Notebook: a nanobody against an LprI-like N-terminal domain

The surface under study was a patch on the lysozyme inhibitor LprI-like N-terminal domain-containing protein from Pseudomonadota. The nanobody covered a helical stretch running from Gly42 to Asn51, together with Thr20 and a tail segment from Ala110 to Asn118. The patch was mixed in character: acidic at Asp46, Asp50 and Asp116, basic at Lys43, and more greasy around Ala110, Val112 and Ile117. Every structure and every effect on binding described here was computed, not measured, and may be mistaken.

Target sequence: MKFRHLLAVLLIVPPLAHATSFDCKKASTFVEKAICANPLLGKLDDALTDNYKGMLATDLGDGGTSLKKEQRAWLAQRNKCTTEKCLIDLYRKRVDDVCDAPVVTGIHAACVQSSDIN

Starting nanobody: EVQLVESGGGLVQAGGSLRLSCAASGSISSIYASRWYRQAPGKQRELVASITSSGSINYVDSVKGRFTISRDNAENTLYLQMNSLKPEDTAVYYCWDYMLGEGRGFYWGQGTQVTVSS

Predicted complex (target, then binder):
Amino acid sequence: MKFRHLLAVLLIVPPLAHATSFDCKKASTFVEKAICANPLLGKLDDALTDNYKGMLATDLGDGGTSLKKEQRAWLAQRNKCTTEKCLIDLYRKRVDDVCDAPVVTGIHAACVQSSDIN
Amino acid sequence: EVQLVESGGGLVQAGGSLRLSCAASGSISSIYASRWYRQAPGKQRELVASITSSGSINYVDSVKGRFTISRDNAENTLYLQMNSLKPEDTAVYYCWDYMLGEGRGFYWGQGTQVTVSS
Repeated sequence: MKFRHLLAVLLIVPPLAHATSFDCKKASTFVEKAICANPLLGKLDDALTDNYKGMLATDLGDGGTSLKKEQRAWLAQRNKCTTEKCLIDLYRKRVDDVCDAPVVTGIHAACVQSSDIN
Repeated sequence: EVQLVESGGGLVQAGGSLRLSCAASGSISSIYASRWYRQAPGKQRELVASITSSGSINYVDSVKGRFTISRDNAENTLYLQMNSLKPEDTAVYYCWDYMLGEGRGFYWGQGTQVTVSS
């Protein structure tokens, strides 16, 4: 009996891999792959990016030089993580800390808090 | 483009009540966190209440027990029920949304005046 079974392939669309700070299609390290694979880390990366950009748009008194330097140092620290717990803890702390940068006029960007994220 | 529009402000006697609404319109993505802020004359804008998509709620101490934040996700509308109003609640009230997804970012309303007479 020769008949072709039409396999109805149910396309299970995986959750969209997402990170705002880099292209998940080019993720190669443990850190990058973990951020792309873990929805909480993706949301924390989005929140950090949004808080960071919001603060850079305020009057920081030094044009954002200190904040940019802190962010580069934090990224170097993040890239040393070898576990998802390390990443979650670092991201939650940085999401909140980035909004502590001093501002000239006392007008802060409204930042999302890490406790707001899942 | 997303727009937030507050309504429900006005003049009310001390001890009275008002219900503020904040309607979101446009290309609405997932609203992740929502807040009410207020700014009294000569003062900095301060947080009043917050609600997250998971239902986590926080209030500033001065309004606890008097104000209730809520959200209608089907209508993309944020509410602030204000009871037992005091003259010190007099301010411009602003809504704030943080959105994830395609329309990701921070959004502010234009503000609605609340005046509480003694």

Residues are numbered sequentially along each chain, not by an antibody scheme. In the starting model, Tyr32 and Arg35 of CDR1 and Thr52 of CDR2 faced the target's tail segment. The CDR3 residues Trp96, Tyr98, Leu100, Arg104 and Phe106 spread across the tail and the helix. Each candidate below was compared with the parent, the best design up to that point.

1. The first candidate carried R35K + Y98A. Arg35, in CDR1, hydrogen-bonded to the backbone of target Cys111 and formed a salt bridge with target Asp116; Tyr98, in CDR3, hydrogen-bonded to target Asp50 and lay against Val112. The pair was predicted to diminish binding strongly, so the parent stayed. The model settled on no reliable placement. Alanine probably gave up too much, having neither the ring nor the hydroxyl.

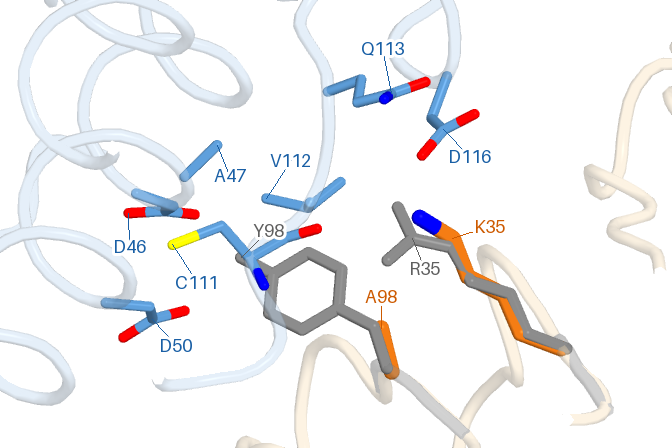
With old side chains in gray, new ones in orange and target residues in blue, R35K and Y98A are shown near Asp50, Cys111, Val112 and Asp116, laid onto the parent's pose. In every panel, a dashed line is a polar contact in that particular model; only those that persist from model to model count as bonds in the text.

2. Next came R35L + L100Y. Arg35 held the same two contacts, while Leu100, in CDR3, rested on target Lys43. Binding was predicted to fall sharply, and the parent was kept. Neither new residue could be placed with confidence. An uncharged leucine could not pair with Asp116, which may have mattered, though the two mutations were not separated.

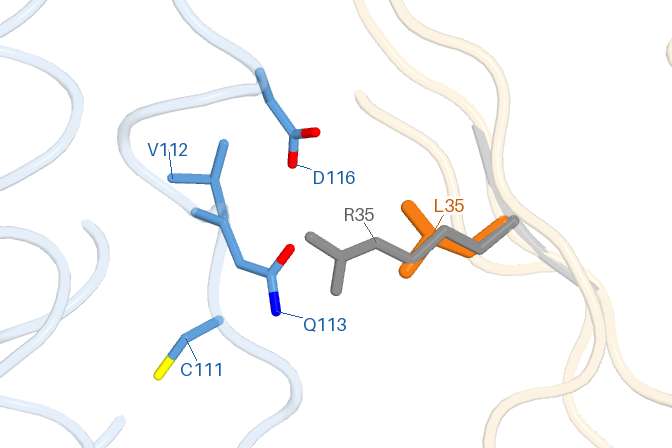
R35L is shown near target Cys111, Val112, Gln113 and Asp116, laid onto the parent's pose.

3. Y98H + F106V altered two CDR3 rings. Tyr98 touched target Asp50 and Val112; Phe106 sat against Asp50, Asn51, Cys111 and Val112. This candidate, too, was predicted to bind far more weakly than the parent, which remained in place. No dependable interface emerged. Both replacements were smaller than the originals, so lost contact area is a reasonable suspicion.

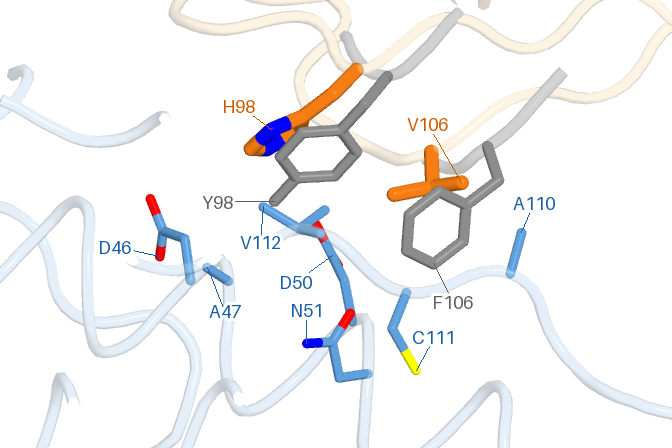
Y98H and F106V are shown near target Asp50, Asn51, Cys111 and Val112.

4. R104N + F106L followed. Arg104, in CDR3, made a salt bridge with target Asp50, hydrogen-bonded to Thr20 and also lay against Asp46; Phe106 covered its patch around Cys111 and Val112. The prediction was a large loss of binding, and the parent did not change. The new pose was unreliable. Asparagine carries no positive charge to set against the acidic helix, a likely handicap.

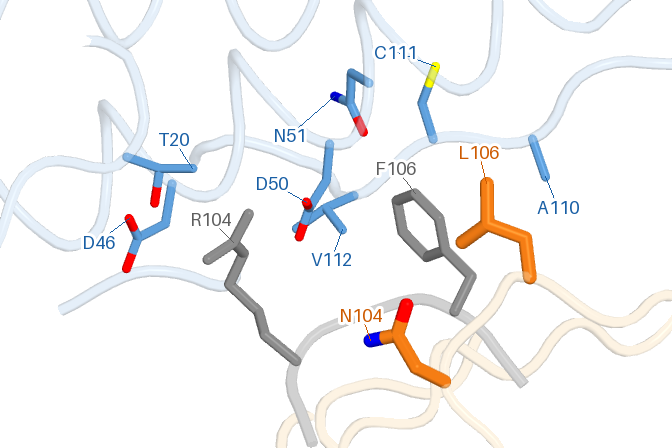
R104N and F106L are shown near target Thr20, Asp46, Asp50, Cys111 and Val112.

5. In L100I + F106T, Leu100 had rested on target Lys43, and Phe106 on Asp50, Asn51, Cys111 and Val112. The candidate was predicted to diminish binding greatly and was set aside. Its contacts could not be modelled with confidence. Isoleucine is close to leucine in size and greasiness, so the exchange of an aromatic ring for small, polar threonine looks the likelier cause.

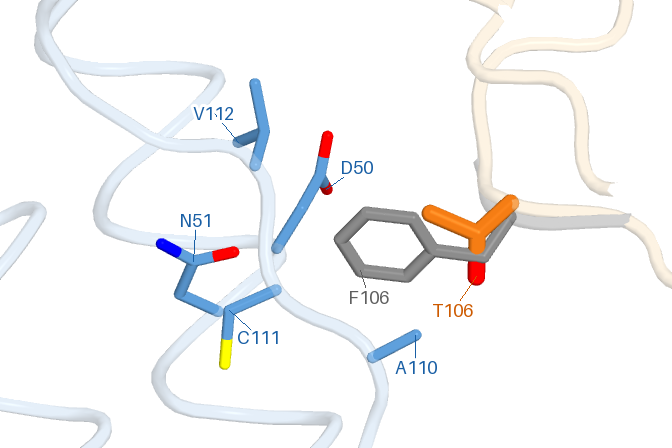
F106T is shown near target Asp50, Asn51, Cys111 and Val112, laid onto the parent's pose.

6. W96Y + Y98V changed neighboring parts of CDR3. Trp96 lay over target Ala110, Cys111 and Val112, and Tyr98 reached Asp50 and Val112. Predicted binding dropped steeply; the parent carried on. No trustworthy pose was found. Valine cannot hydrogen-bond through its side chain to Asp50, which may account for part of the loss.

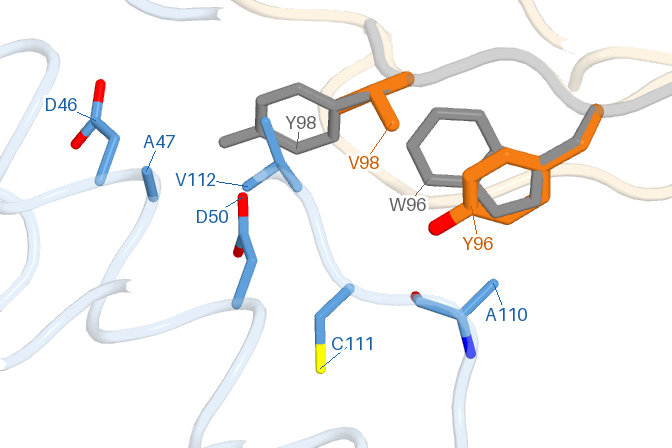
W96Y and Y98V are shown near target Asp50, Ala110, Cys111 and Val112, laid onto the parent's pose.

7. L100V + R104G took Leu100 from its place on target Lys43 and Arg104 from its salt bridge with Asp50 and its contacts with Thr20 and Asp46. A severe weakening was predicted, leaving the parent as it was. The model gave no firm interface. Glycine has no side chain with which to answer the acidic helix, probably the larger of the two losses.

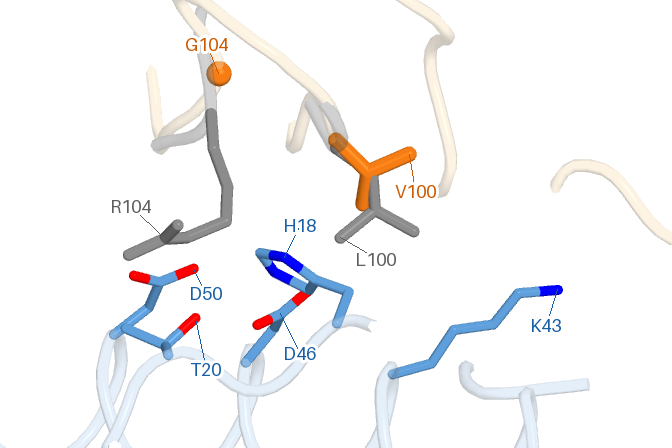
R104G and L100V are shown near target Thr20, Lys43, Asp46 and Asp50, laid onto the parent's pose.

8. R35H + Y98I returned to the first pair of positions. Arg35 had bonded to the backbone of target Cys111 and to Asp116, and Tyr98 to Asp50. The candidate was predicted to diminish binding by a wide margin, and the parent held. Again the placement was uncertain. Isoleucine is greasy but lacks the tyrosine's hydroxyl, so Asp50 probably lost its polar partner.

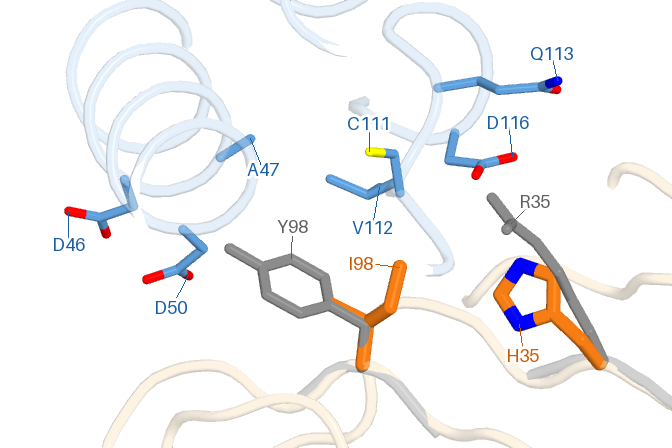
R35H and Y98I are shown near target Asp50, Cys111, Val112 and Asp116, laid onto the parent's pose.

9. T52S + L100Y paired a small CDR2 trim with a larger CDR3 side chain. Thr52 lay against target Asp116, and Leu100 against Lys43. The pair was predicted to boost binding, and it became the new parent. Ser52 made only slight contact with Asp116, whereas Tyr100 touched both Lys43 and Asp46. Arg104 gained a salt bridge with Asp46, while Tyr32 lost contacts with Asp116 and Asn118. The wider reach of Tyr100 may have helped.

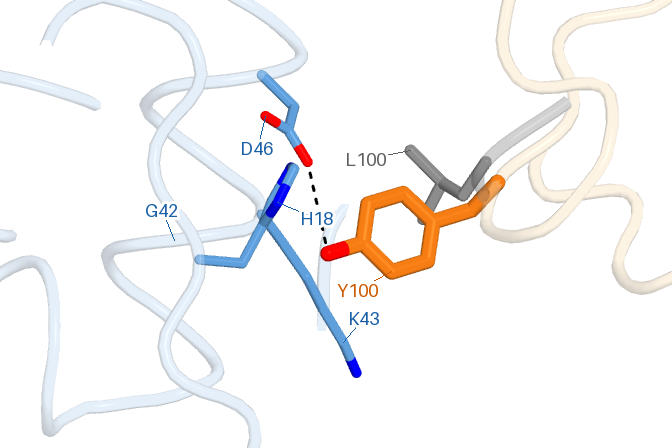
L100Y is shown near target Gly42, Lys43 and Asp46.

10. Y100L + F106G were tried on this parent. Tyr100 touched target Lys43 and Asp46; Phe106 lay against Asp50, Cys111 and Val112. Binding was predicted to be much weaker, so both mutations were dropped. No confident arrangement came out of the model. Glycine left nothing to cover Phe106's greasy patch, a plausible source of the trouble.

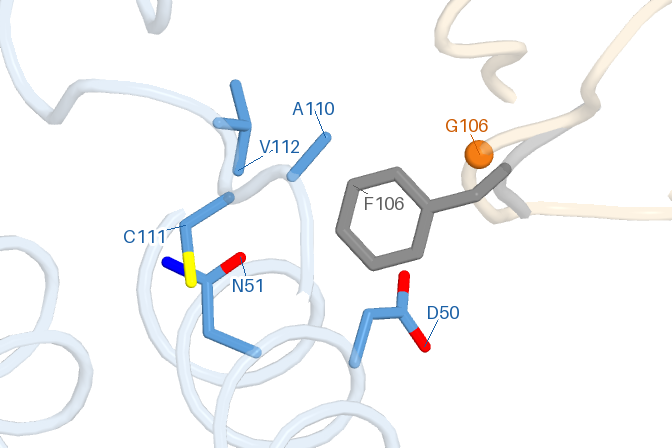
F106G is shown near target Asp50, Asn51, Cys111 and Val112, laid onto the parent's pose.

11. S54N + E102P changed two residues, in CDR2 and CDR3, that had no steady contact with the target. The candidate was predicted to boost binding by a large margin and replaced the parent. Asn54 now grazed target Asn118, Pro102 still touched nothing, and Arg104 packed more closely on Asp50. These small changes do not explain so large a gain. Proline's stiffness may have helped to hold CDR3 in shape, but the model does not show this.

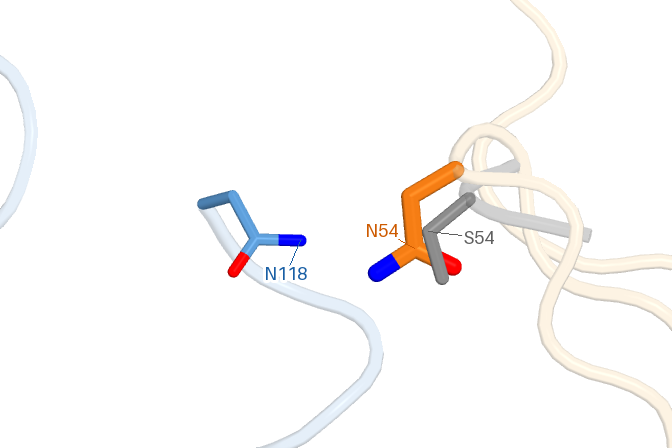
S54N is shown near target Asn118.

12. S52I + W96Y came next. Ser52 only grazed target Asp116; Trp96 covered Ala110, Cys111 and Val112. The prediction was much poorer binding, and the parent was retained. The new contacts could not be trusted. Tyrosine offers a smaller aromatic surface than tryptophan, which may have cost contact, although bulky Ile52 beside an acid could also have hurt.

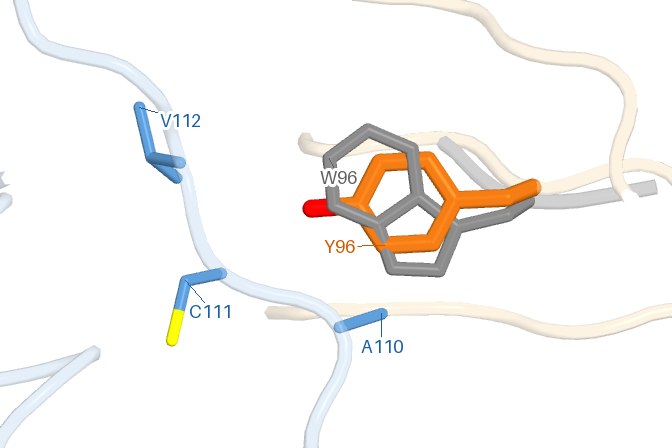
W96Y is shown near target Ala110, Cys111 and Val112.

13. Y32H + F106G combined CDR1 and CDR3. In this parent Tyr32 hydrogen-bonded to target Lys43, and Phe106 lay on Asp50, Cys111 and Val112. Predicted binding fell heavily, and the parent stood. His32 turned to the backbone of Asp116 and to Ile117, and Ser53 gained hydrogen bonds to the tail. Gly106, however, touched nothing steadily, Trp96 lost Cys111 and Tyr37 lost Ala110. The missing Phe106 ring probably outweighed the new polar contacts.

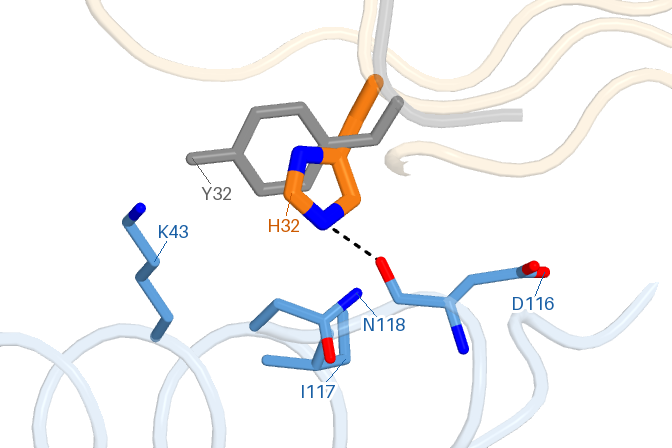
Y32H is shown near target Lys43, Asp116, Ile117 and Asn118.

14. S52T + Y100L restored both starting residues. Ser52 grazed target Asp116, while Tyr100 touched Lys43 and Asp46 and hydrogen-bonded to Asp46. The reversal was predicted to diminish binding strongly and was not kept. Thr52 lay more firmly on Asp116, but Leu100 reached only Lys43, and Trp96 lost Val112. Leucine's inability to hydrogen-bond to Asp46 is the likeliest reason.

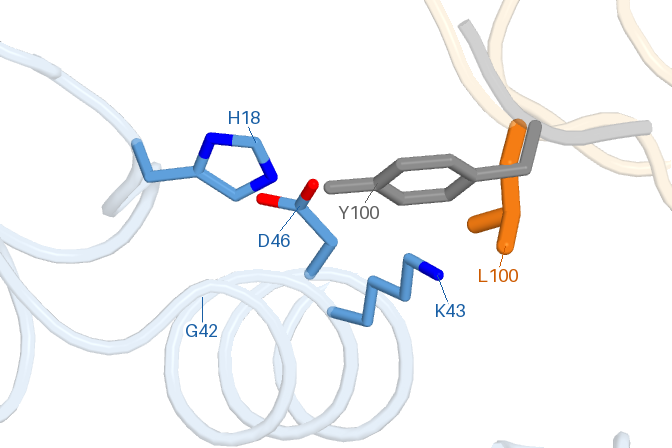
Y100L is shown near target Gly42, Lys43 and Asp46.

15. R35S + Y98E struck two polar anchors. Arg35 bridged to target Asp116 and bonded to the backbone of Cys111; Tyr98 bonded to Asp50. A very large loss was predicted, and the parent was unchanged. The pose could not be relied on. Glutamate would bring negative charge towards Asp50, where repulsion is expected.

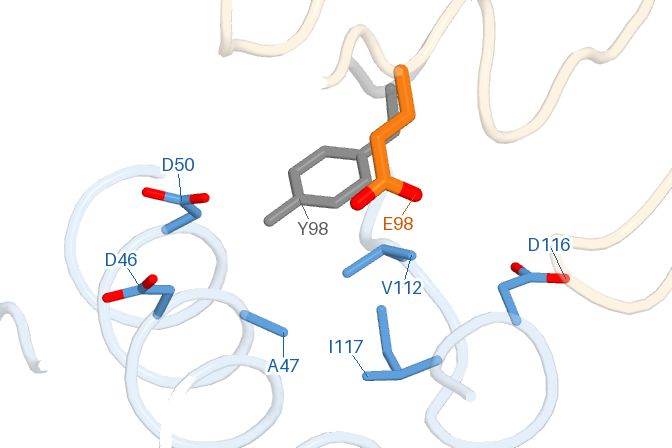
Y98E is shown near target Asp46, Asp50, Val112 and Asp116, laid onto the parent's pose.

16. Y32M + Y100H exchanged two tyrosines. Tyr32 hydrogen-bonded to target Lys43; Tyr100 touched Lys43 and Asp46, with a hydrogen bond to Asp46. Together they were predicted to boost binding and became the parent. Met32 settled against Ile117, His100 kept all of Tyr100's contacts, and Ser52 lay more firmly on Asp116, though Tyr37 lost Ala110. A greasy methionine suits Ile117, which may be part of the gain.

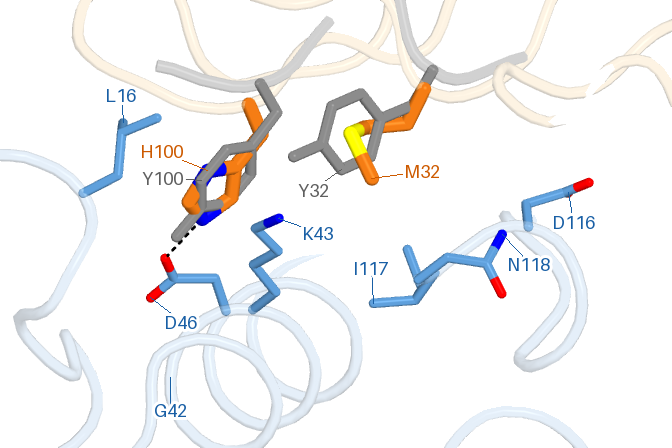
Y32M and Y100H are shown near target Lys43, Asp46, Asp116 and Ile117.

17. R35G + Y98L was the next candidate. Arg35 kept its bonds to target Cys111 and Asp116, and Tyr98 now covered Ala47, Asp50, Val112 and Ile117 while hydrogen-bonding to Asp50. Binding was predicted to collapse to far below the parent's level, and the parent remained. No firm pose appeared. Leucine could keep some greasy contact but not the hydrogen bond.

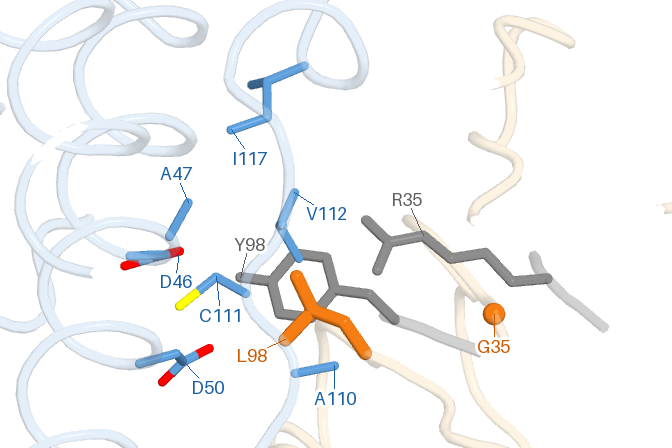
R35G and Y98L are shown near target Asp50, Cys111, Val112 and Ile117.

18. N54G + Y98F made a finer change at Tyr98, which still held Asp50 and its greasy neighbors on the target; Asn54 merely grazed Ser115 and Asn118. The forecast was a large drop, so neither mutation was carried forward. The interface was not modelled reliably. Phenylalanine keeps the ring but not the hydroxyl, so losing the bond to Asp50 may be costly, with N54G an unresolved partner.

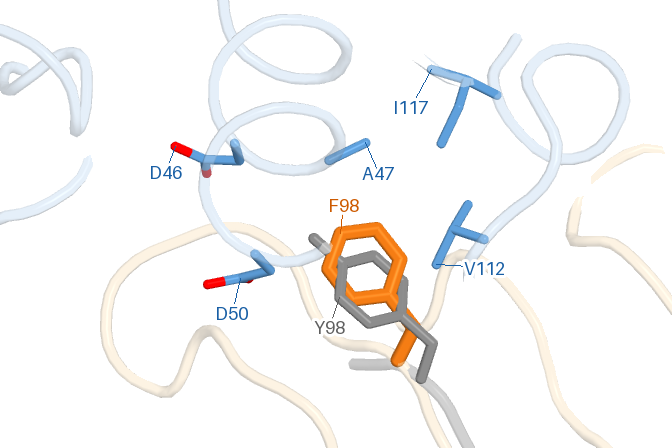
Y98F is shown near target Asp46, Ala47, Asp50, Val112 and Ile117.

19. S53N + F106T joined CDR2 to CDR3. Ser53 grazed target Asp116 and Asn118, and Phe106 lay against Asp50, Cys111 and Val112. This was predicted to diminish binding severely, and the parent was kept. Asn53 made the same slight contacts as Ser53, but Thr106 had no steady contact at all. The lost aromatic surface is therefore the likelier cause.

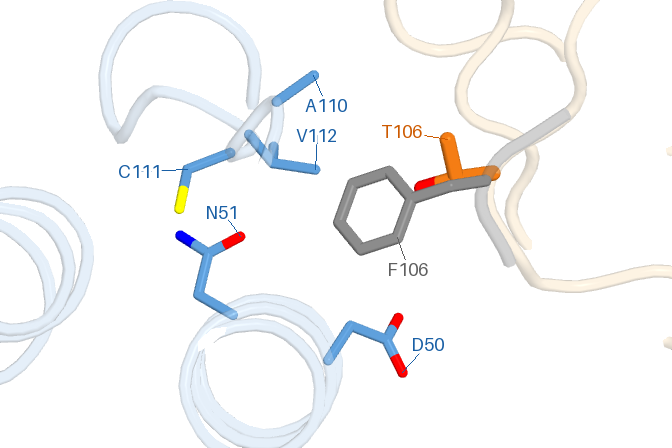
F106T is shown near target Asp50, Asn51, Cys111 and Val112.

The best design overall was the parent formed by Y32M + Y100H, which also carried T52S, S54N and E102P. Its predicted binding was far stronger than that of the starting nanobody, and its modelled interface was confident.

Final nanobody: EVQLVESGGGLVQAGGSLRLSCAASGSISSIMASRWYRQAPGKQRELVASISSNGSINYVDSVKGRFTISRDNAENTLYLQMNSLKPEDTAVYYCWDYMHGPGRGFYWGQGTQVTVSS

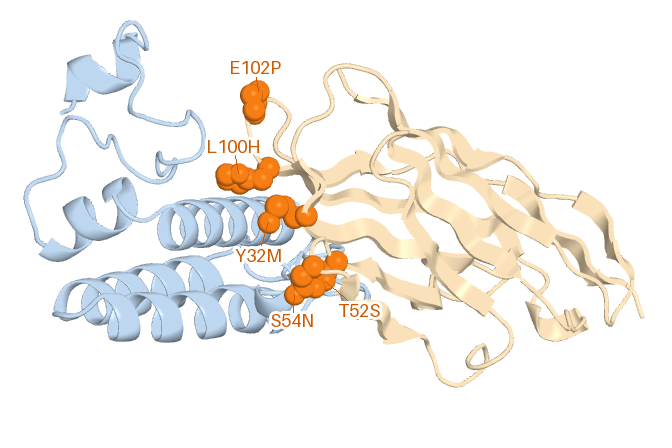
The whole final complex is shown with the target in pale blue, the binder in pale orange and the side chains that differ from the start as orange spheres.

What this target wanted from a binder, according to the predictions, was a set of CDR3 anchors held beside a charged CDR1 residue. They favored tyrosine at 98, with both ring and hydroxyl, against Asp50 and Val112; every substitute tried there fared much worse, always alongside a second mutation. They favored phenylalanine at 106, where smaller side chains failed in every pairing, and tryptophan at 96, where tyrosine failed twice. Arginine suited 104, facing Asp46 and Asp50, and 35, facing Asp116; losing the charge is best avoided, though even lysine at 35 failed beside Y98A.

Position 100 favored a ring able to hydrogen-bond to Asp46, with tyrosine and then histidine appearing in improved designs, although tyrosine failed beside R35L. Methionine at 32 and serine at 52 came with gains but were never tested alone. The large benefit of S54N + E102P remained unexplained, a reminder that residues away from the interface may matter too.